# Designing a nanobody against an MmcQ/YjbR family protein

How can a binder cover a greasy surface while also accommodating the charges around it? That is the problem at this mostly helical site on an MmcQ/YjbR family DNA-binding protein from Pseudoramibacter alactolyticus, where leucines, methionines and a phenylalanine lie among glutamates and a lysine. Every structure and change in binding here comes from a computer's assessment of predicted interfaces, not from measurement.

Target: MKDLRRQVEVWLAAENGDAPEYLWAKFPNHAVFRRKDNRKWYALVAEVPREKLGLAEKAPVPVLVVKCEPFLKDLLLEMPGYRPAYHMNKEHWITVLLDGSVPFEKIVEHLAMSRELAGGKK

Starting nanobody: QVQLQESGGGLVQAGGSLRLSCVASGRTFDLRFMVWFRQAPGKERKFVAAIRKRYIFYAESVKGRFTISRDNAKNTVHLQMNSLKPEDTAVYYCHSYRRRSHQNYWGKGTQVTVSS

Structure prediction before any mutation:
């Protein structure tokens, strides 16, 4: 399957029952996912110009932005397919490119970790 | 206070294997987020492998050759290193990050030397 963005959205619906929410008319391609139990955001799926991610090209690339512990985020930023958070807090979020550089199995793990970080907090 | 003790380093021929252990002790200890780093002579300390809860991450240079694991009953994290190369020569450090306290704990390191 070549369209990782669609694959992510299908997976989120199947596994968590979560549907995309489009919260901004100015950014119609930003799909937000939140936990149903506490309404906290745990994922943003978007199409972002590569230059906004600090990459050389201008053509857009699909991305997943997820919560991540700051220390793990710093480790991942040294790996292919990870960039500083787009749109979200850069200390607690990370951008995962949906261009094939990160395997789908790992993308699913990032979604699960993010959902856990968004939950259980008091 | 957490104390980390690495062991299992040594001299090995290229293509060989070593198993590193990091034993944790202290007043309160949690093996949920443990990391292996390594530092070659004259180089910066580099990430090798991490385990956070059930999630495991590897540096690209070791993926497929190294396996990180955790034994909660023994308060130990292991690094199984297979198909060793001379470029794997380094001091290997066990590291614990405590999110709530923002404290970093480091072991004293164990030397791994891979001869060609």
């Amino acid at each position: 399957m070549k369209d990782l963005r669609r694959q992510v959205e299908v997976w989120l619906a199947a596994e968590n029952g979560d549907a995309p929410e489009y919260l901004w008319a100015k950014f119609p391609n930003h799909a937000v996912f939140r936990r149903k139990d506490n309404r906290k955001w745990y994922a943003l799926v978007a199409e972002v110009p590569r230059e906004k991610l600090g990459l050389a090209e201008k053509a857009p690339v699909p991305v997943l932005v997820v919560k991540c512990e700051p220390f793990l985020k710093d480790l991942l930023l040294e790996m292919p397919g990870y960039r500083p958070a787009y749109h979200m807090n850069k200390e607690h979020w990370i951008t995962v490119l949906l261009d094939g550089s990160v395997p789908f199995e790992k993308i699913v793990e990032h979604l699960a970790m993010s959902r856990e970080l968004a939950g259980g907090k008091k | 206070q957490v104390q980390l003790q690495e062991s299992g380093g040594g001299l090995v021929q290229a293509g060989g294997s070593l198993r590193l252990s990091c034993v944790a002790s202290g007043r309160t200890f949690d093996l949920r987020f443990m990391v292996w780093f390594r530092q070659a002579p004259g180089k910066e300390r580099k990430f090798v492998a991490a385990i956070r809860k059930r999630y495991i991450f590897y540096a690209e240079s070791v993926k497929g050759r190294f396996t990180i694991s955790r034994d909660n009953a023994k308060n130990t994290v292991h690094l199984q290193m297979n198909s060793l190369k001379p470029e794997d020569t380094a001091v290997y450090y066990c590291h614990s990050y405590r999110r709530r306290s923002h404290q970093n704990y480091w072991g004293k390191g164990t030397q791994v030397t891979v001869s060609s």

Numbering runs sequentially along each chain, without an antibody scheme. Mutated residues always belong to the nanobody, whose binding loops are CDR1, CDR2 and CDR3. Each step builds on the best design so far and is compared with it.

## Arg54Lys + Tyr55Ile + Ile56Tyr + Phe57Ile

What follows from rewriting this stretch of CDR2? Predicted binding is weaker, and no reliable pose emerges. Originally, Arg54 pairs with the target's Glu116, Tyr55 covers Glu109, Met113 and Glu116, the Ile56 backbone hydrogen-bonds to Lys106, and Phe57 lies against Leu72, Leu76, Lys106, His110 and Met113. Isoleucines may be poor substitutes for those broad rings.

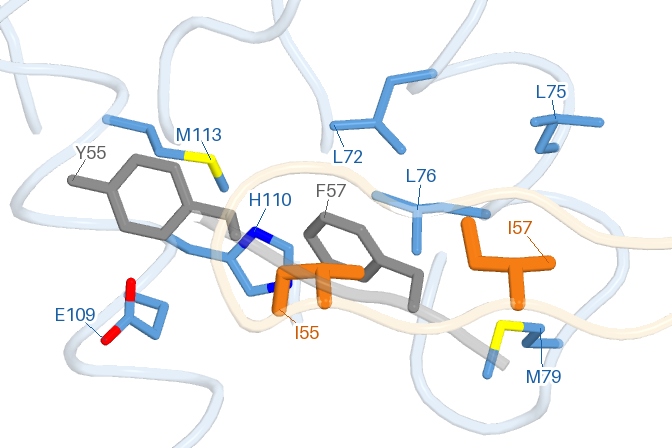
Phe57Ile and Tyr55Ile near target Leu72, Leu76, Glu109 and Met113, with old side chains gray, new ones orange and target residues blue. Here and below, any dashes link polar atoms that lie close in one sampled model; the discussion ignores those that don't recur across predictions.

## Tyr58Val + Tyr97Met

How does the design respond to exchanging two tyrosines? It is far inferior by the score, with no dependable pose. Tyr58 in CDR2 only grazes the target's Met79, but Tyr97 in CDR3 rests on Phe71, so losing that ring-to-ring contact is a plausible cause.

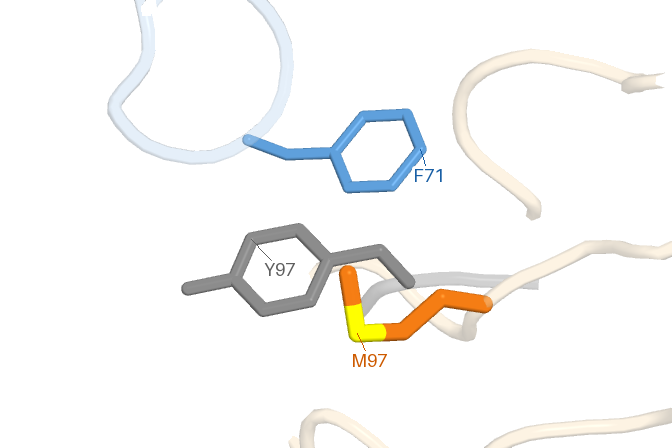
Tyr97Met beside target Phe71.

## Arg54Glu + Tyr55Lys + Tyr97Arg + Arg99Lys

What does rearranging charge in CDR2 and CDR3 do? Predicted binding becomes much weaker, and the pose is uncertain. Glu54 could repel the target's Glu116, Arg54's former partner, while charged chains replace the rings against Met113 and Phe71. Arg99 has only a marginal contact with Glu69 to lose.

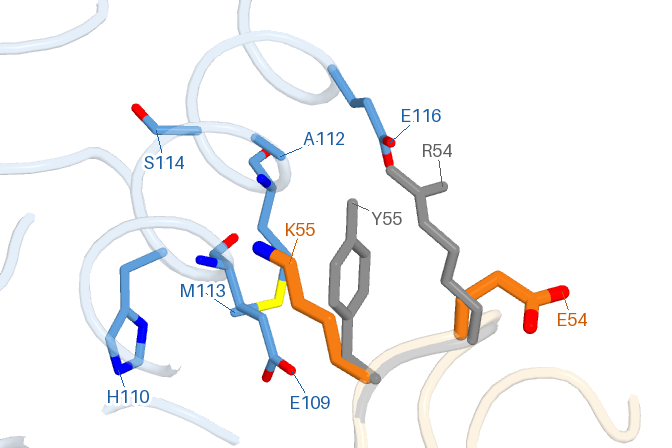
Tyr55Lys and Arg54Glu, laid onto the earlier design's pose, near target Glu109, Met113 and Glu116.

## Phe33Tyr + Phe57Trp

What happens when two phenylalanines become other aromatics? Predicted binding is stronger, and both mutations carry forward. In CDR1, Tyr33 preserves the packing on the target's Glu69, Phe71 and Leu72 and adds a hydrogen bond to Glu69, as its hydroxyl allows. Trp57 trades Lys106 and His110 for Met79, which framework Phe47 also reaches. Some contacts lapse, including the salt bridge from Lys53 to the target's Glu116.

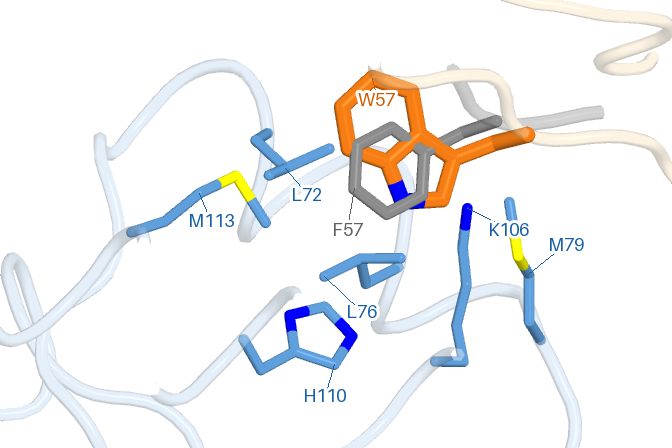
Phe57Trp among target Leu72, Leu76, Met79 and Met113.

## Arg52Leu + Arg54Gln + Ile56Thr + Trp57Phe

How does CDR2 fare with two arginines removed and two neighbors changed? The variant is inferior by the score. Neither arginine holds a firm contact beforehand, Thr56 retains the backbone bond, and Lys53 regains its salt bridge. Phe57 exchanges the target's Met79 and Met113 for Lys106 and His110. Less positive charge near the glutamates might matter, but no mutation is isolated.

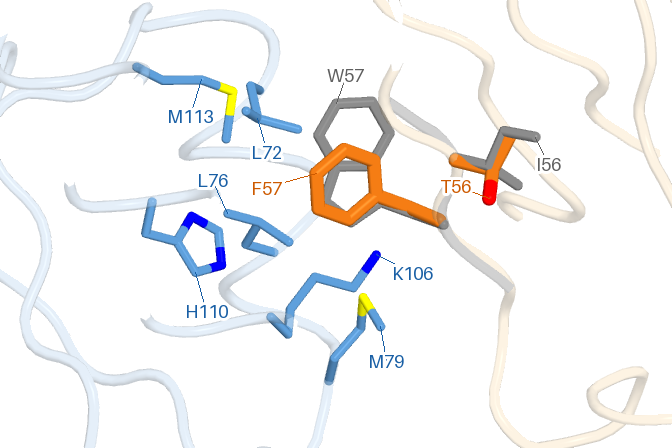
Trp57Phe and Ile56Thr near target Leu72, Lys106 and Met113.

## Asp30Ser + Ile56Thr + Tyr97His + His102Lys

What comes of mutating all three loops? The result is superior by the score and becomes the best design so far. Thr56 keeps the backbone bond to the target's Lys106, His97 keeps a ring against Phe71, and positions 30 and 102 make no lasting contact. These unchanged contacts leave the gain unexplained.

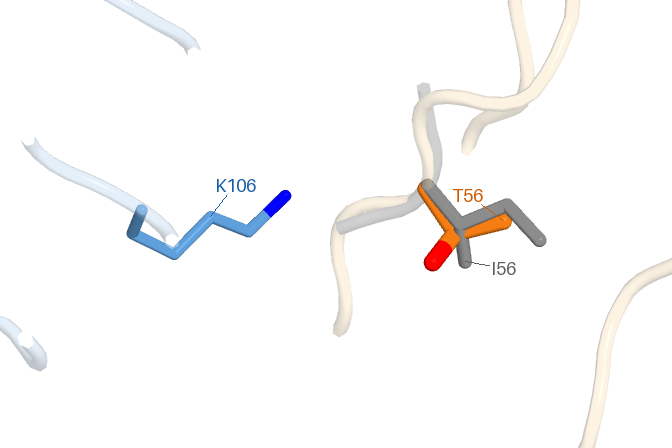
Ile56Thr beside target Lys106.

## Tyr55Phe + Tyr58Thr

Do these CDR2 substitutions shift the prediction? They do, toward weaker binding. Phe55 still covers the target's Glu109 and Met113, and Thr58 still brushes Met79, so the contacts offer no clear cause. Phe55 does lack the hydroxyl that can bond to Glu116.

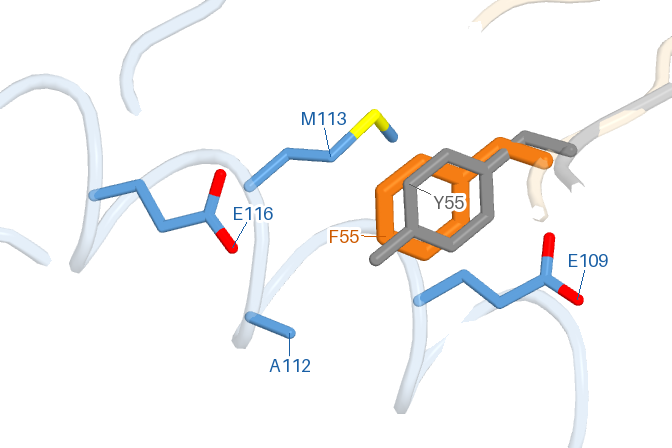
Tyr55Phe near target Glu109, Met113 and Glu116.

## Tyr33Gly + Tyr55Trp

What if one ring is removed and another enlarged? Predicted binding is far weaker. Gly33 gives up the hydrogen bond to the target's Glu69 and nearly all of Tyr33's packing, although Arg52 now meets Glu69. Trp55 keeps the tyrosine's partners, making position 33 the likelier cause.

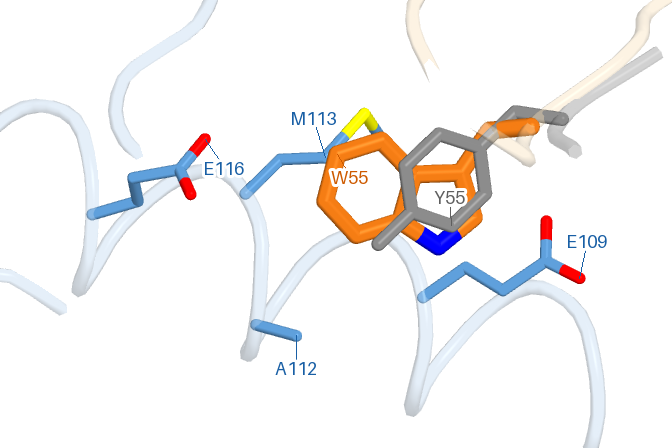
Tyr55Trp near target Glu109 and Met113.

## Val35Gly + Arg52Leu

How do glycine in CDR1 and leucine in CDR2 perform together? By the score, they are greatly inferior. Gly35 loses valine's contact with the target's Phe71, while position 52 stays marginal. Tyr33 also loses its hold on Glu69 and Leu72, suggesting that these neighbors help position it.

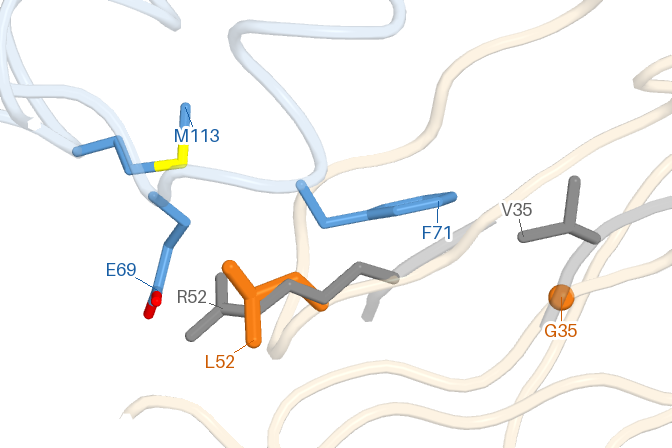
Arg52Leu and Val35Gly near target Glu69, Phe71 and Met113.

## Val35Ala + Ala50Gly + Arg52Gln + His95Gly

What is the effect of shortening four side chains? Much weaker binding is predicted, without a trustworthy pose. Val35 and CDR3's His95 both press on the target's Phe71, so trimming them probably leaves that ring poorly enclosed. Ala50 and Arg52 only skim Leu75 and Glu69, respectively.

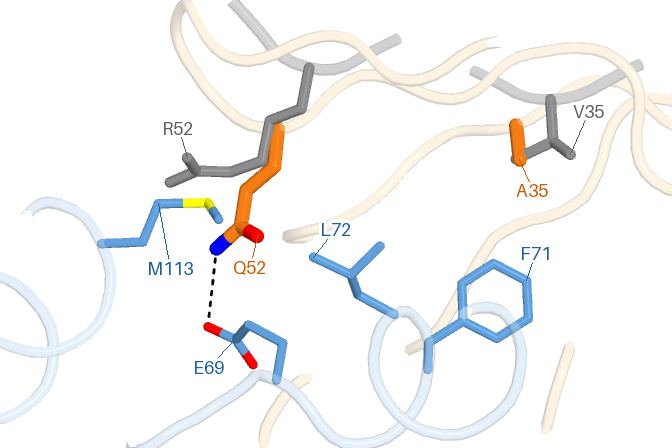
Arg52Gln and Val35Ala near target Glu69, Phe71 and Leu72.

## Tyr33Ile + Ala50Trp

What results from moving aromatic bulk from CDR1 to CDR2? This design is far inferior by the score. Trp50 takes over the target's Phe71 and Leu72, while Ile33 touches Glu69 but cannot hydrogen-bond through its side chain. Trp57 loses Met113. New contacts from Phe37 and Tyr55 apparently fail to compensate.

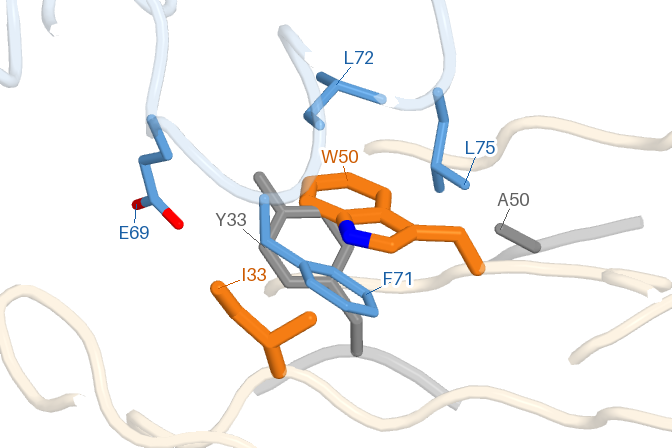
Tyr33Ile and Ala50Trp near target Glu69, Phe71 and Leu72.

## Trp57Phe

What does this reversal do alone? Predicted binding is essentially unchanged, and Trp57 stays. Both rings cover the target's Leu72 and Met113; phenylalanine adds Leu76, and Tyr55 gains a hydrogen bond to Glu116. Since either ring serves, Tyr33 may account for the earlier paired gain, though the background now differs.

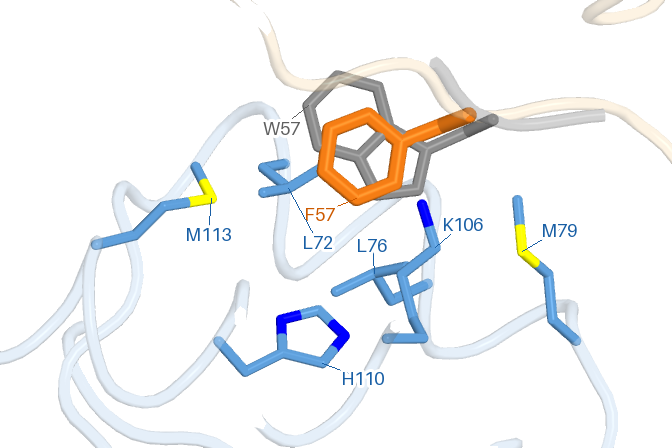
Trp57Phe among target Leu72, Leu76 and Met113.

## Thr56Glu + Trp57Met

How are an acid and a flexible chain received in CDR2? Predicted binding is much weaker, and no pose can be trusted. Methionine may cover the target's Leu72 and Met113 less well than a ring. Thr56 bonds to Lys106 through its backbone, so a glutamate side chain need not help, despite its opposite charge.

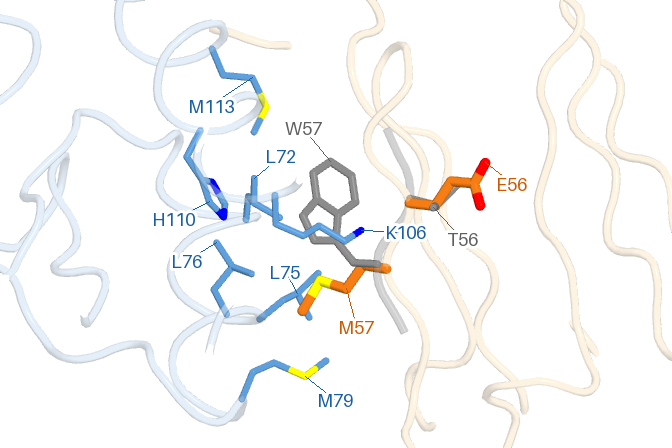
Trp57Met and Thr56Glu near target Leu72, Lys106 and Met113.

## Arg32Asp

What does reversing one CDR1 charge do? It gives stronger predicted binding and is kept. Arg32's salt bridge with the target's Glu69 disappears, and Asp32 finds no stable partner. However, Arg99 now packs on Glu69 and framework Glu60 on Pro80. Removing the arginine may let the nanobody settle more favorably.

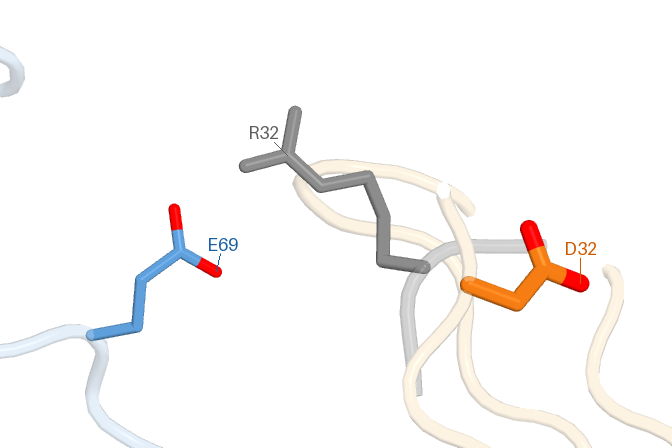
Arg32Asp near target Glu69.

## Tyr55Phe + Trp57Ile + Tyr58Lys + His95Lys

What follows from replacing four rings in CDR2 and CDR3? The score rates this variant far inferior. Ile57 shifts to the target's Leu75, Leu76 and Met79, while Phe55 spreads onto Leu72, Lys106 and His110. Lys58 stays peripheral, and Lys95 hardly reaches Phe71. Losing the rings at 57 and 95 may outweigh a new bridge from Arg99 to the target's Glu116.

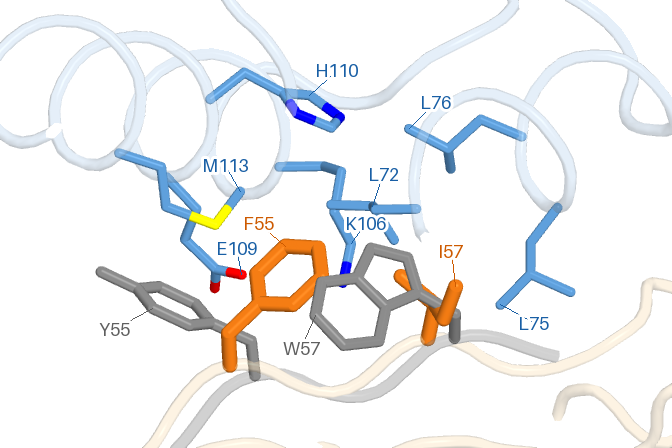
Tyr55Phe and Trp57Ile near target Leu72, Leu75 and Met113.

## Phe29Thr + Leu31Asp

How does a more polar CDR1 fare? Predicted binding is stronger, so both mutations stay. Neither original residue touches the target consistently. Asp31 lies near the target's like-charged Glu116, normally a liability, but Arg52 now forms a salt bridge with that glutamate. The benefit may therefore be indirect.

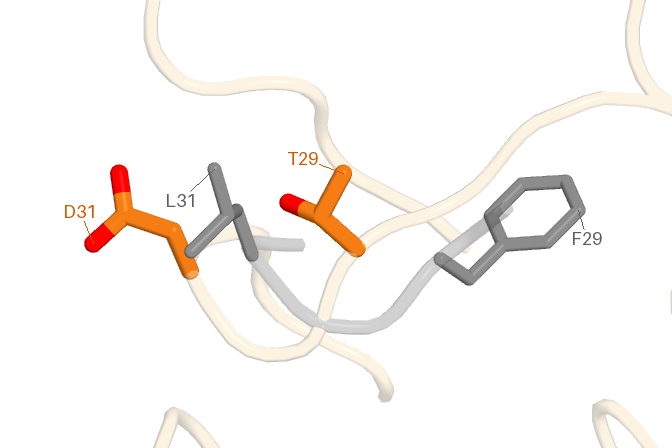
Leu31Asp and Phe29Thr, with no target residue close enough to be drawn.

## Lys53Arg + Trp57Phe

What do two conservative CDR2 swaps change? The design is about level by the score and is not adopted. Arg53 bridges to the target's Glu116 as lysine does, and Phe57 again covers Leu72, Leu76 and Met113. Charge and aromatic character seem to matter more here than exact identity.

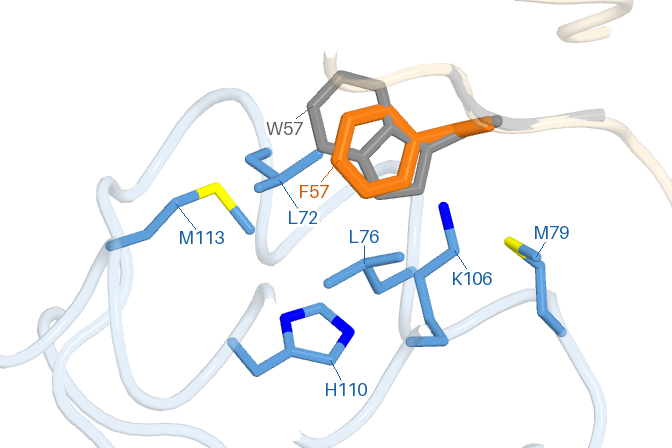
Trp57Phe near target Leu72, Leu76 and Met113.

## Arg54Gln + Asn104Asp

What if CDR2 loses a base while CDR3 gains an acid? Predicted binding holds roughly steady, and the best design so far stands. Position 54 has no persistent contact in either form, and position 104 merely grazes the target's Phe71, which may explain the tolerance.

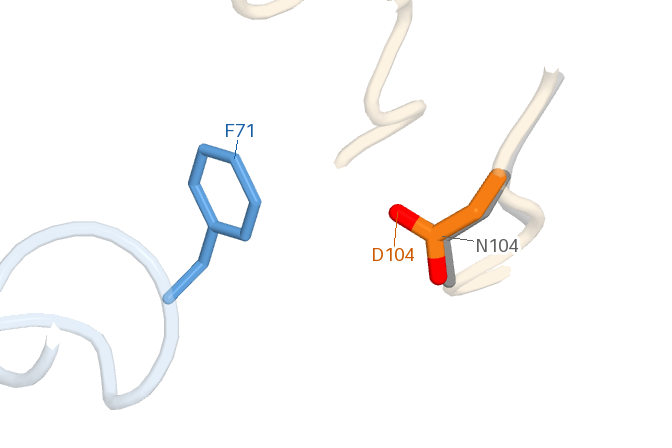
Asn104Asp near target Phe71.

## What this target wants

The best design overall carries Phe29Thr + Asp30Ser + Leu31Asp + Arg32Asp + Phe33Tyr + Ile56Thr + Phe57Trp + Tyr97His + His102Lys. It has a confidently modelled interface and far stronger predicted binding than the start.

Final nanobody: QVQLQESGGGLVQAGGSLRLSCVASGRTTSDDYMVWFRQAPGKERKFVAAIRKRYTWYAESVKGRFTISRDNAKNTVHLQMNSLKPEDTAVYYCHSHRRRSKQNYWGKGTQVTVSS

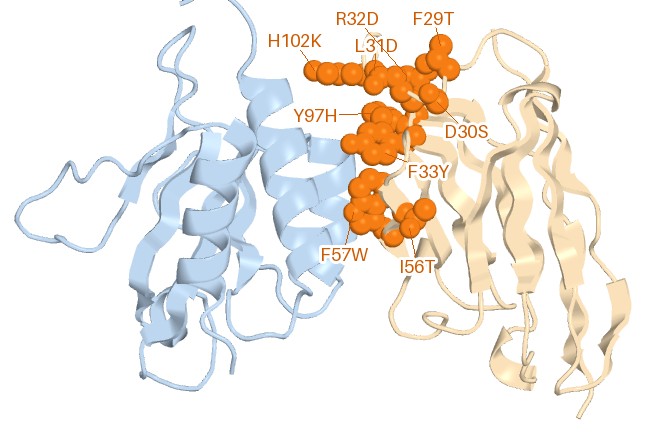
The whole final complex, with the target pale blue, the binder pale orange and side chains that differ from the start as orange spheres.

The predictions favor close, largely aromatic packing on the target's hydrophobic residues. Tyr33 covers Phe71 and Leu72 while hydrogen-bonding to Glu69. Val35 and the histidine rings at 95 and 97 surround Phe71, and Phe47 meets Leu75 and Met79. Tyr55 lies over Glu109 and Met113, and position 57 suits either tryptophan or phenylalanine against Leu72 and Met113.

Around that core, the favored design holds the target's Lys106 through the backbone of residue 56, Glu116 through Arg52 and a lysine or arginine at 53, and Glu69 through Arg99. A salt bridge is not automatically a benefit, as aspartate outperforms arginine at 32. Though the evidence comes from combined mutations, the predictions argue against shrinking Val35 or replacing the rings at 33, 55, 57, 95 and 97 with small, aliphatic or charged side chains.